# Minibinder replacements against a CHCH domain protein

The target was a CHCH domain-containing protein from Streptophyta, and the sequence used may represent a single domain of it. The site lay mostly on its helices and combined hydrophobic patches with polar and charged side chains.

Target sequence: MSSTVDAAGEPIPTSAVLMAAAKHITQRCRAENVAFIKCKKKDANPEKCLDKGRQVTSCVLNLLKELHQKCPKEMDAYAGCMNYYTNEFDLCRKEQEAFEKASLLSK

Starting minibinder, 88 residues: KPSKYFDEAAKRKIKEHGPEPYYAFIFIQAFAEEKDSKEIIEKLYEIFVKIKPKDYIRFLADALEAVEEEDLKGLDKVLDEWLKIVNN

Predicted complex (target, then binder):
């Protein structure tokens, strides 16, 4: 689990990559996440929630692509650390700090 | 307190429900981390590992409602109720 992108340069949304970008996803894709879960809670027509699901997925994948383009070394290091330690944030704080600084994560 | 059980549970849930509900769990967990609430994070992980497939979306919706309101105490109450459900 060393790469955050595939051979074509597209993001690979593994558990570790997603957890590494969790704060960024929360800030960028909040509305899409909320809309999808509200749709699924209603158990509405599956086709309706498919559109909202695609919106969430598009937002997440676009964000991961942007992050990797902006700070590939820092993203790879943090996601790799998270993958090695099975998403243990406390063991990857140095990598987290570097990634959040390089990606200009707002507080 | 992520554990080997968390990674297995995440893979199972992605296989069962697709990845989109997992994005919502990440959102909820990131909210708890931003608030430095270790107790809430531990409750989230325990519920996530134990929750039955039929309850997963409802759990996420309940938790997300509190997160949407920026209501950490409300989230804690939601998690306490879900802990009763998953431990019963």
């Amino acid at each position: 689990m060393s790469s955050t992108v595939d051979a074509a340069g597209e993001p690979i949304p593994t558990s570790a990559v997603l957890m590494a970008a969790a704060k960024h996803i929360t800030q960028r894709c909040r509305a899409e996440n909320v809309a999808f879960i509200k749709c699924k809670k209603k158990d509405a027509n599956p086709e309706k929630c498919l559109d909202k699901g695609r919106q969430v997925t598009s937002c997440v994948l676009n964000l991961l692509k942007e992050l990797h383009q902006k700070c590939p070394k820092e993203m790879d290091a943090y996601a790799g650390c998270m993958n090695y330690y099975t998403n243990e944030f406390d063991l990857c704080r140095k990598e987290q700090e570097a990634f959040e600084k390089a990606s200009l994560l707002s507080k | 307190k992520p554990s080997k059980y968390f990674d297995e549970a995440a893979k199972r849930k992605i296989k069962e429900h697709g990845p989109e509900p997992y994005y919502a769990f990440i959102f909820i967990q990131a909210f708890a981390e931003e608030k430095d609430s270790k107790e809430i994070i531990e409750k989230l992980y325990e519920i996530f590992v134990k929750i039955k497939p039929k309850d997963y979306i409802r759990f996420l919706a309940d938790a997300l409602e509190a997160v949407e309101e920026e209501d950490l105490k409300g989230l804690d109450k939601v998690l306490d109720e879900w802990l009763k459900i998953v431990n019963n």

All complexes were modelled, so both structures and binding outcomes are predictions rather than measurements. Each mutant was made from and compared with the template, meaning the best design at that point. Replacements always refer to the binder.

## Helix 4 and the target's lysines

The first mutant combined K1G, at the N-terminus, with R58D in helix 4. Neither old residue had a steady contact with the target. Computed binding went up, and this mutant became the template. The new D58 formed a salt bridge with target K41, while G1 only grazed target E88, and binder Q29 lost its contact with target F89. Trading a positive charge for a negative one beside a lysine is the likely explanation, although the two replacements were not tested separately.

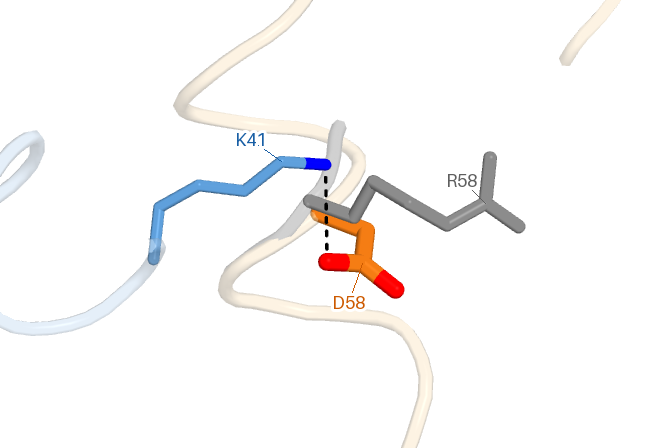
R58D beside target K41, with the old side chain in gray, the new one in orange and target residues in blue. These views use one predicted model apiece and draw its polar contacts as dashes; the discussion ignores those that don't recur across predictions.

D62R reversed another charge in helix 4, at an aspartate with no lasting target contact. Computed binding stayed about level, and the template was kept. The arginine found no partner either, which probably explains why its charge mattered little. Elsewhere, binder Y45 exchanged its contact with target M19 for a hydrogen bond to the backbone of target N87.

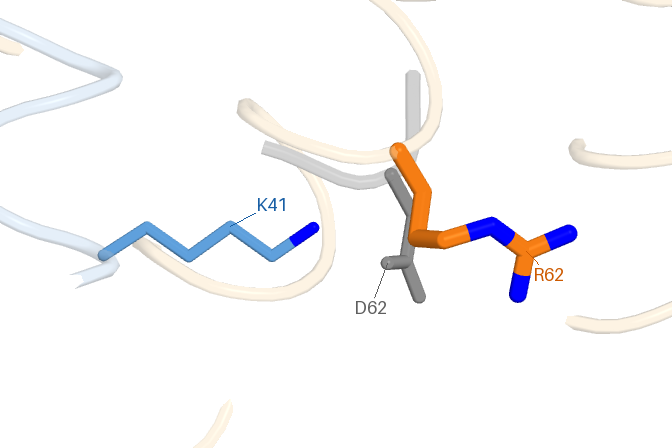
D62R, shown with target K41.

## Helix 2 and its neighbours

Q29F and A30I enlarged adjacent residues in helix 2, where the glutamine had rested against target M19 and the alanine against target A22. The modelled interface was no better or worse overall, and neither replacement was kept. F29 reached target M19 and F89, and I30 covered target A22, K23 and T26. However, binder I26 lost target M19, binder E34 lost target K23, and the salt bridge from binder K38 to target D90 broke. Gains and losses may have cancelled.

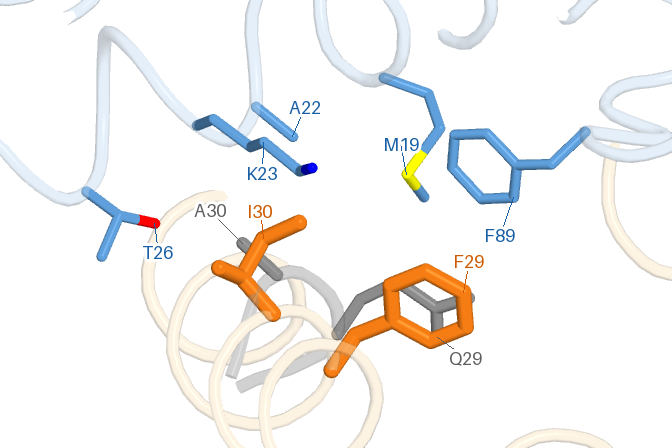
Q29F and A30I among target M19, A22, K23, T26 and F89.

P19V replaced a proline early in helix 2 that only brushed target T57. There was no appreciable change in computed binding, so the proline stayed. Valine made the same marginal contact, suggesting that it added little locally, though binder Q29 and Y45 gained contacts with target F89 and N87, respectively.

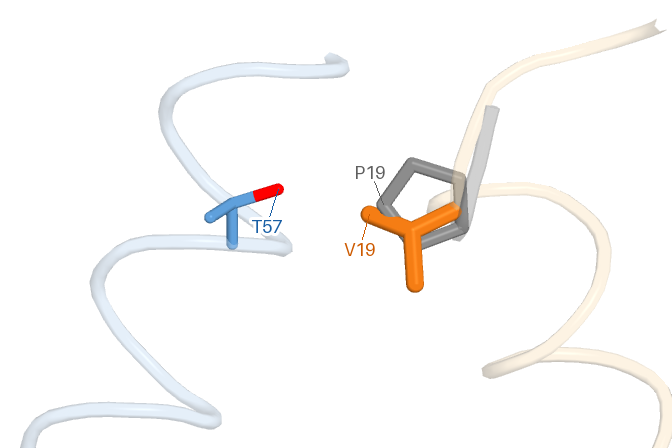
P19V next to target T57.

P19Y put an aromatic ring in place of the same lightly engaged proline. Again computed binding held steady, and the template stood. The tyrosine lay against target P13 and L18, while binder E33 lost its salt bridge to target K23 but remained in contact with it. Extra contact from this position was apparently not enough to help.

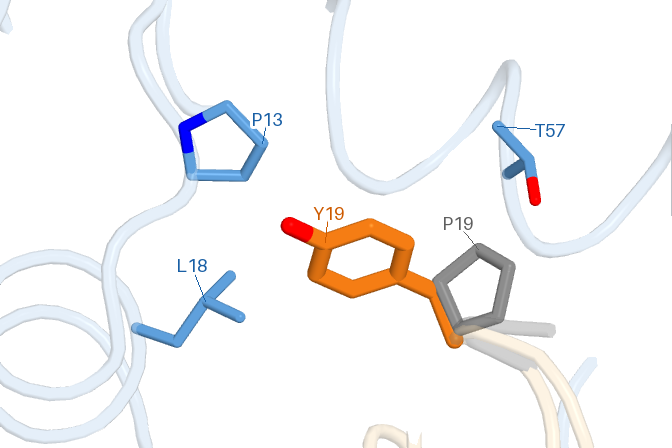
P19Y with target P13, L18 and T57.

In neighbouring helix 4, D58E lengthened the acid paired with target K41, and L60F enlarged a leucine seated on target I37. The modelled interface deteriorated, and the mutant was dropped. E58 held no steady contact, and F60 scarcely reached I37. Both positions may depend on side-chain length and shape as well as charge or hydrophobicity, but their shares of the loss could not be separated.

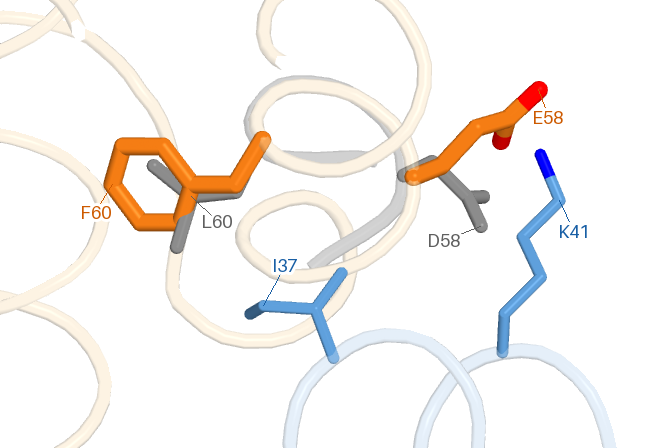
D58E and L60F opposite target I37 and K41.

The next mutant paired D7E in helix 1 with F27W in helix 2. The aspartate had hydrogen-bonded to target S15, and the phenylalanine had leaned on target T26 and R30. Computed binding was essentially unchanged, and neither replacement was carried forward. W27 extended its contacts to target N33 and V34, whereas E7 kept only a faint contact with S15. The broader packing may have been offset by the lost hydrogen bond.

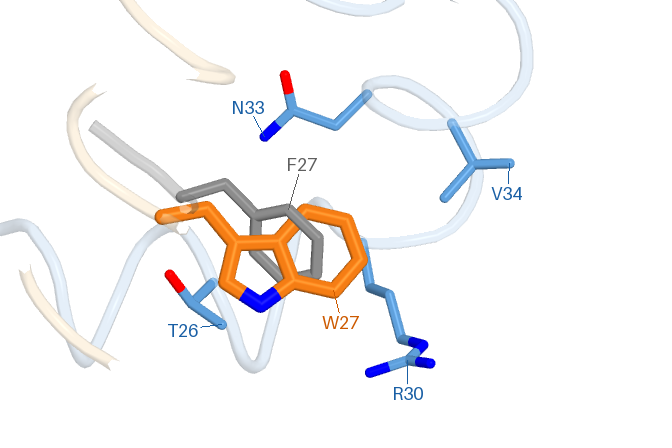
F27W against target T26, R30, N33 and V34.

F25L altered a helix 2 residue that skimmed target M19, while K38H replaced the helix 3 lysine bridged to target D90. The modelled interface fared about the same, leaving the template in place. L25 had no steady contact, and H38 merely grazed target F89, D90 and R93. The salt bridge may have been dispensable, or new hydrogen bonds from binder S3 to target E88 and from the binder A24 backbone to target N33 may have compensated.

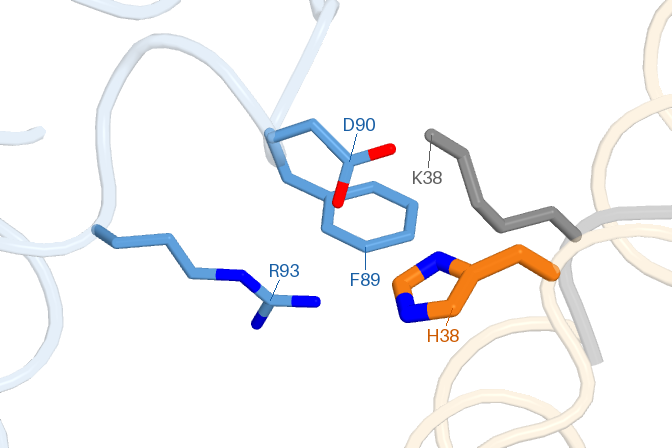
K38H near target F89, D90 and R93.

F27V and E34M came together in helix 2, removing the ring that lay on target T26 and R30 and the glutamate that lay on target K23. The modelled interface improved, and both entered the template. V27 contacted target T26 and N33, and M34 stayed against K23. The binder A24 backbone hydrogen-bonded to target N33, binder S3 bonded to target E88, and binder Q29 regained target F89, although binder E33 lost its salt bridge to K23. Valine may have let the helix settle, or methionine may have suited the lysine's hydrocarbon stem; neither was tested alone.

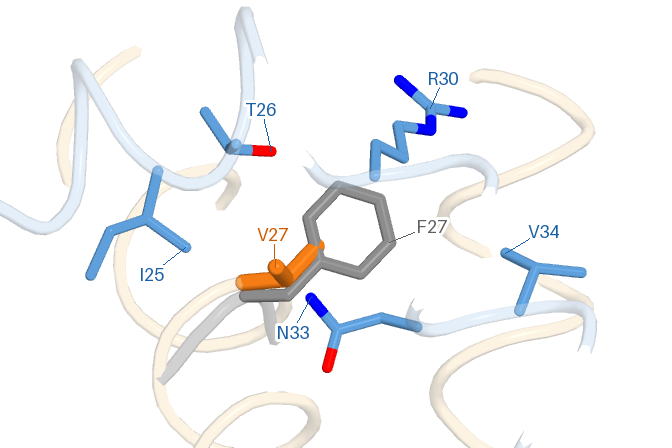
F27V with target I25, T26, R30, N33 and V34.

S3F replaced the loop serine hydrogen-bonded to target E88, and V27L lengthened the valine beside target T26 and N33. Computed binding hardly moved, so the template was retained. F3 rested against E88 and L27 added target R30, while binder Y45 lost its hydrogen bond to the target N87 backbone. Position 27 seemed to accept a somewhat larger aliphatic group without a clear benefit.

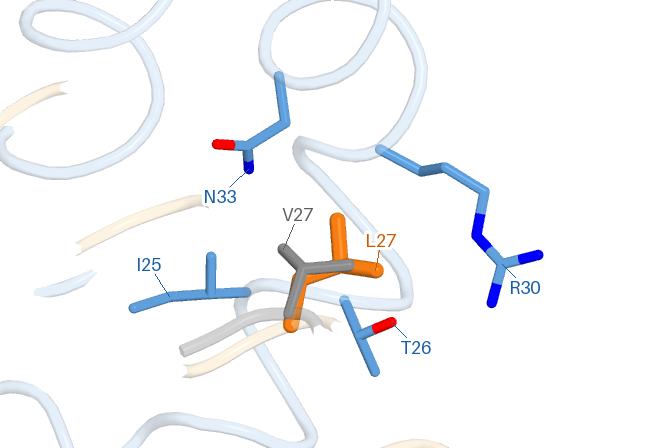
V27L beside target I25, T26, R30 and N33.

## The target helix around N33 and I37

P21W and E68W introduced tryptophans into helices 2 and 4. The proline had sat against target F36, and the glutamate had touched target V34 while forming a salt bridge with target K38. Computed binding went down sharply, and the pair was discarded. W21 had no steady contact, and W68 lay across target R30, N33 and V34 without the salt bridge. Hydrogen bonds to target S15, N33 and E88 also vanished, suggesting that one or both bulky rings disturbed the wider fit.

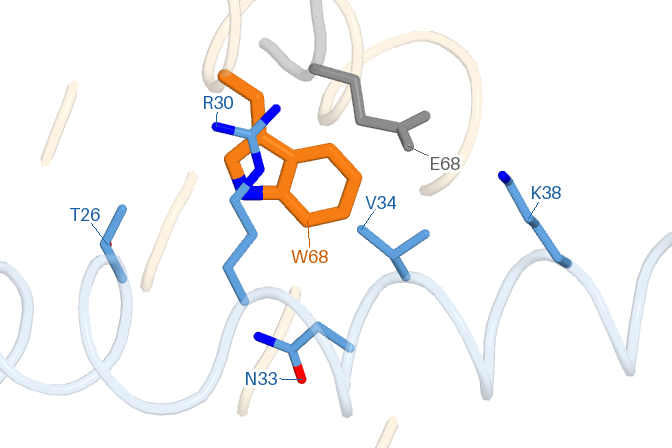
E68W with target T26, R30, N33, V34 and K38.

A61V added bulk to a helix 4 alanine that abutted target K41. This single replacement made the modelled interface deteriorate, and alanine was kept. Valine touched both I37 and K41 on the target, so the contacts alone did not explain the result. Crowding, or valine's lower preference for helices, could have been responsible.

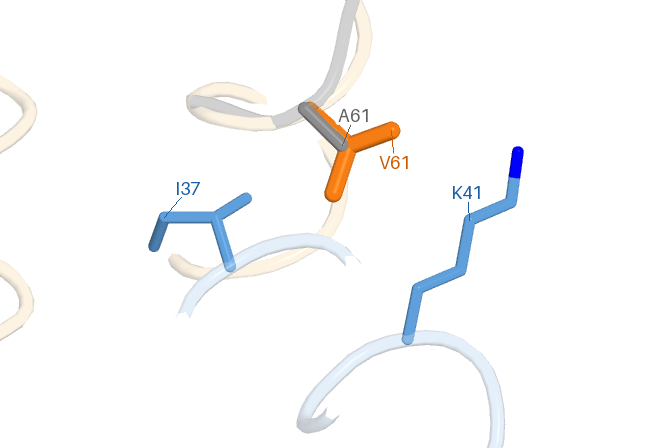
A61V facing target I37 and K41.

V27Y placed a large ring where valine had met target T26 and N33, and L60K placed a charge where leucine had met target I37. Computed binding went down steeply, and the mutant was set aside. Its position on the target could not be predicted reliably, so no new contacts could be assigned. A lysine against hydrophobic I37 is a plausible cause, given that position 27 had accommodated other aromatic rings, but tyrosine could also have contributed.

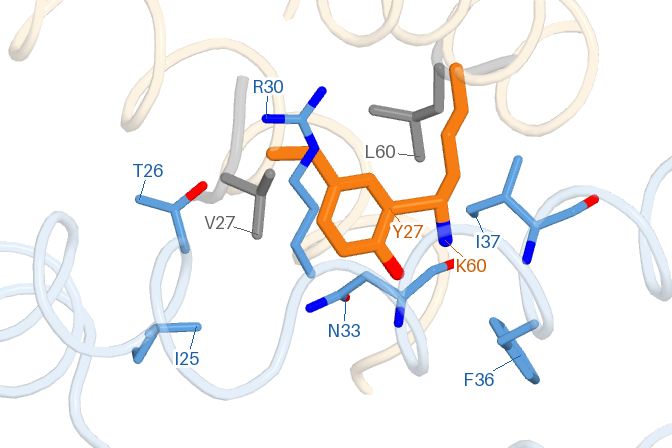
V27Y and L60K laid onto the template's pose, with target I25, T26, R30, N33, F36 and I37.

V27Q exchanged the same valine, next to target T26 and N33, for a flexible polar residue. The modelled interface neither improved nor deteriorated appreciably, and valine remained. Glutamine contacted target T26, R30 and N33 and hydrogen-bonded to N33, whose backbone partner on the binder shifted from A24 to Y23. The polar surroundings probably made an amide acceptable here.

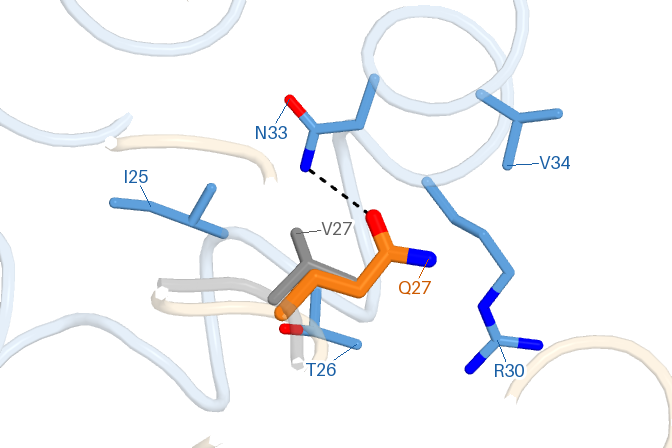
V27Q among target I25, T26, R30, N33 and V34.

## The target surface around M19, K23 and F89

E33D shortened a helix 2 glutamate that touched target K23 and F89, formed a salt bridge with target R93 and hydrogen-bonded to target Q96. Alongside it, L60A trimmed the leucine on target I37. Computed binding went down, and neither was adopted. D33 formed salt bridges with K23 and R93 but lost F89 and Q96, while A60 still touched I37. Shorter reach at position 33, less hydrophobic surface at position 60, or both may have been to blame.

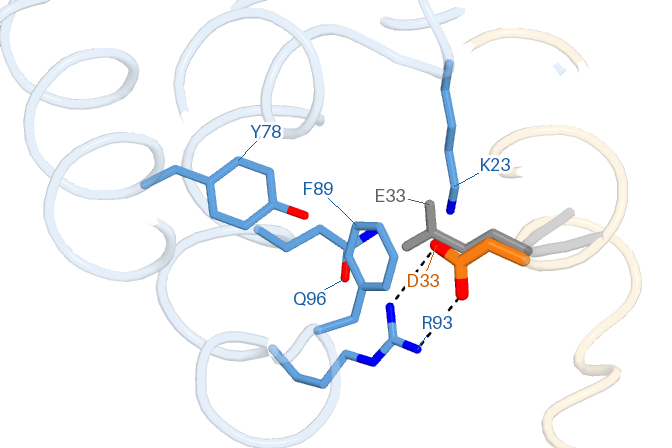
E33D with target K23, Y78, F89, R93 and Q96.

Q29M replaced the helix 2 glutamine lying against target M19 and F89. The modelled interface improved greatly, making this mutant the template. Methionine kept the same partners, and binder F6, I14 and P19 gained contacts with target S15, I12 and D6, respectively, while binder S3 lost its bond to target E88. A flexible nonpolar chain probably suited this hydrophobic patch better than an amide. Phenylalanine had brought no net gain here, perhaps because it was more rigid or came with A30I.

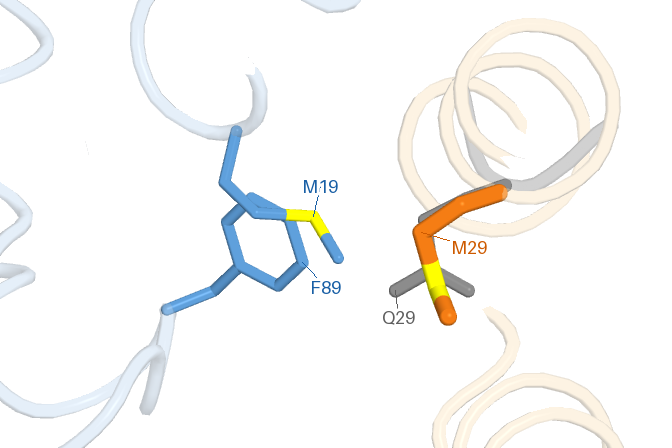
Q29M beside target M19 and F89.

A30G removed the methyl group that rested on target A22 and T26. Computed binding went up, and the replacement was kept. Glycine itself only brushed target A22, K23 and T26, but binder I26 gained target I25, and the backbones of binder V27 and V67 hydrogen-bonded to target T26 and R30, respectively. Losing the side chain may have allowed a closer approach that outweighed glycine's usual cost in a helix.

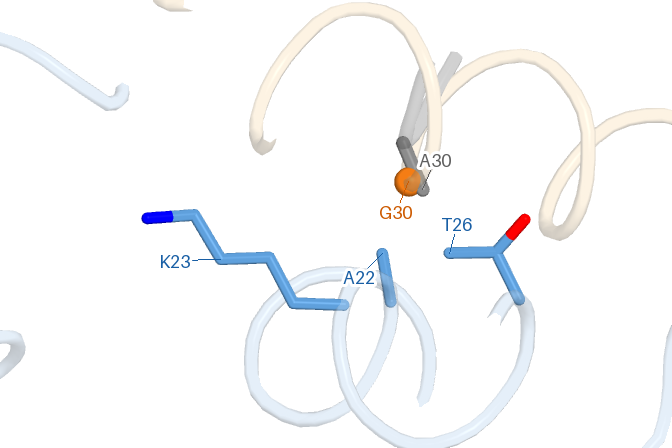
A30G opposite target A22, K23 and T26.

## The interface as a whole

The best design carried K1G, F27V, Q29M, A30G, E34M and R58D, and its computed binding was far above that of the start.

Final sequence: GPSKYFDEAAKRKIKEHGPEPYYAFIVIMGFAEMKDSKEIIEKLYEIFVKIKPKDYIDFLADALEAVEEEDLKGLDKVLDEWLKIVNN

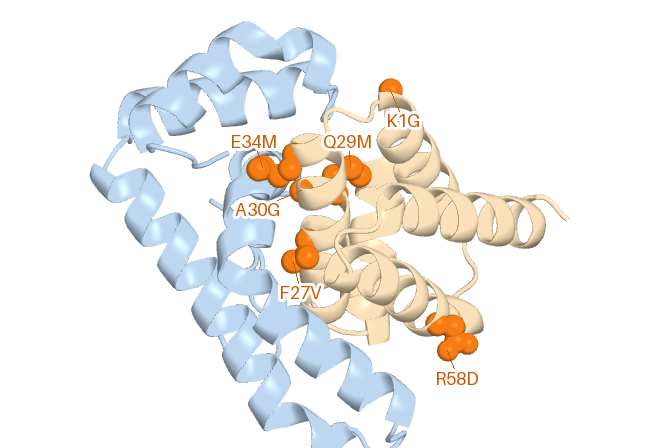
The final complex, with the target in pale blue, the binder in pale orange and side chains that differ from the start as orange spheres.

The predictions favored a binder whose helix 2 lay close against the target, with Y23 and I26 covering the hydrophobic surface around target L18. The clearest preferences, each shown by a single replacement, were methionine at binder position 29, against target M19 and F89, and glycine at position 30. Position 27 tolerated valine, leucine or glutamine, and the best design paired valine there with methionine at 34, against target K23. Paired replacements gave less certain support for glutamate at 33, reaching target R93 and Q96, aspartate at 58, opposite target K41, and leucine at 60, on target I37.

The predictions disfavored valine in place of binder A61, tryptophans together in place of binder P21 and E68, and every mutant that replaced binder L60. Larger side chains at positions 19, 27 and 30 added contacts without a net gain in the mutants tested. Overall, the models favored a close fit, nonpolar side chains on the hydrophobic patches and acids of suitable length beside the target's basic residues.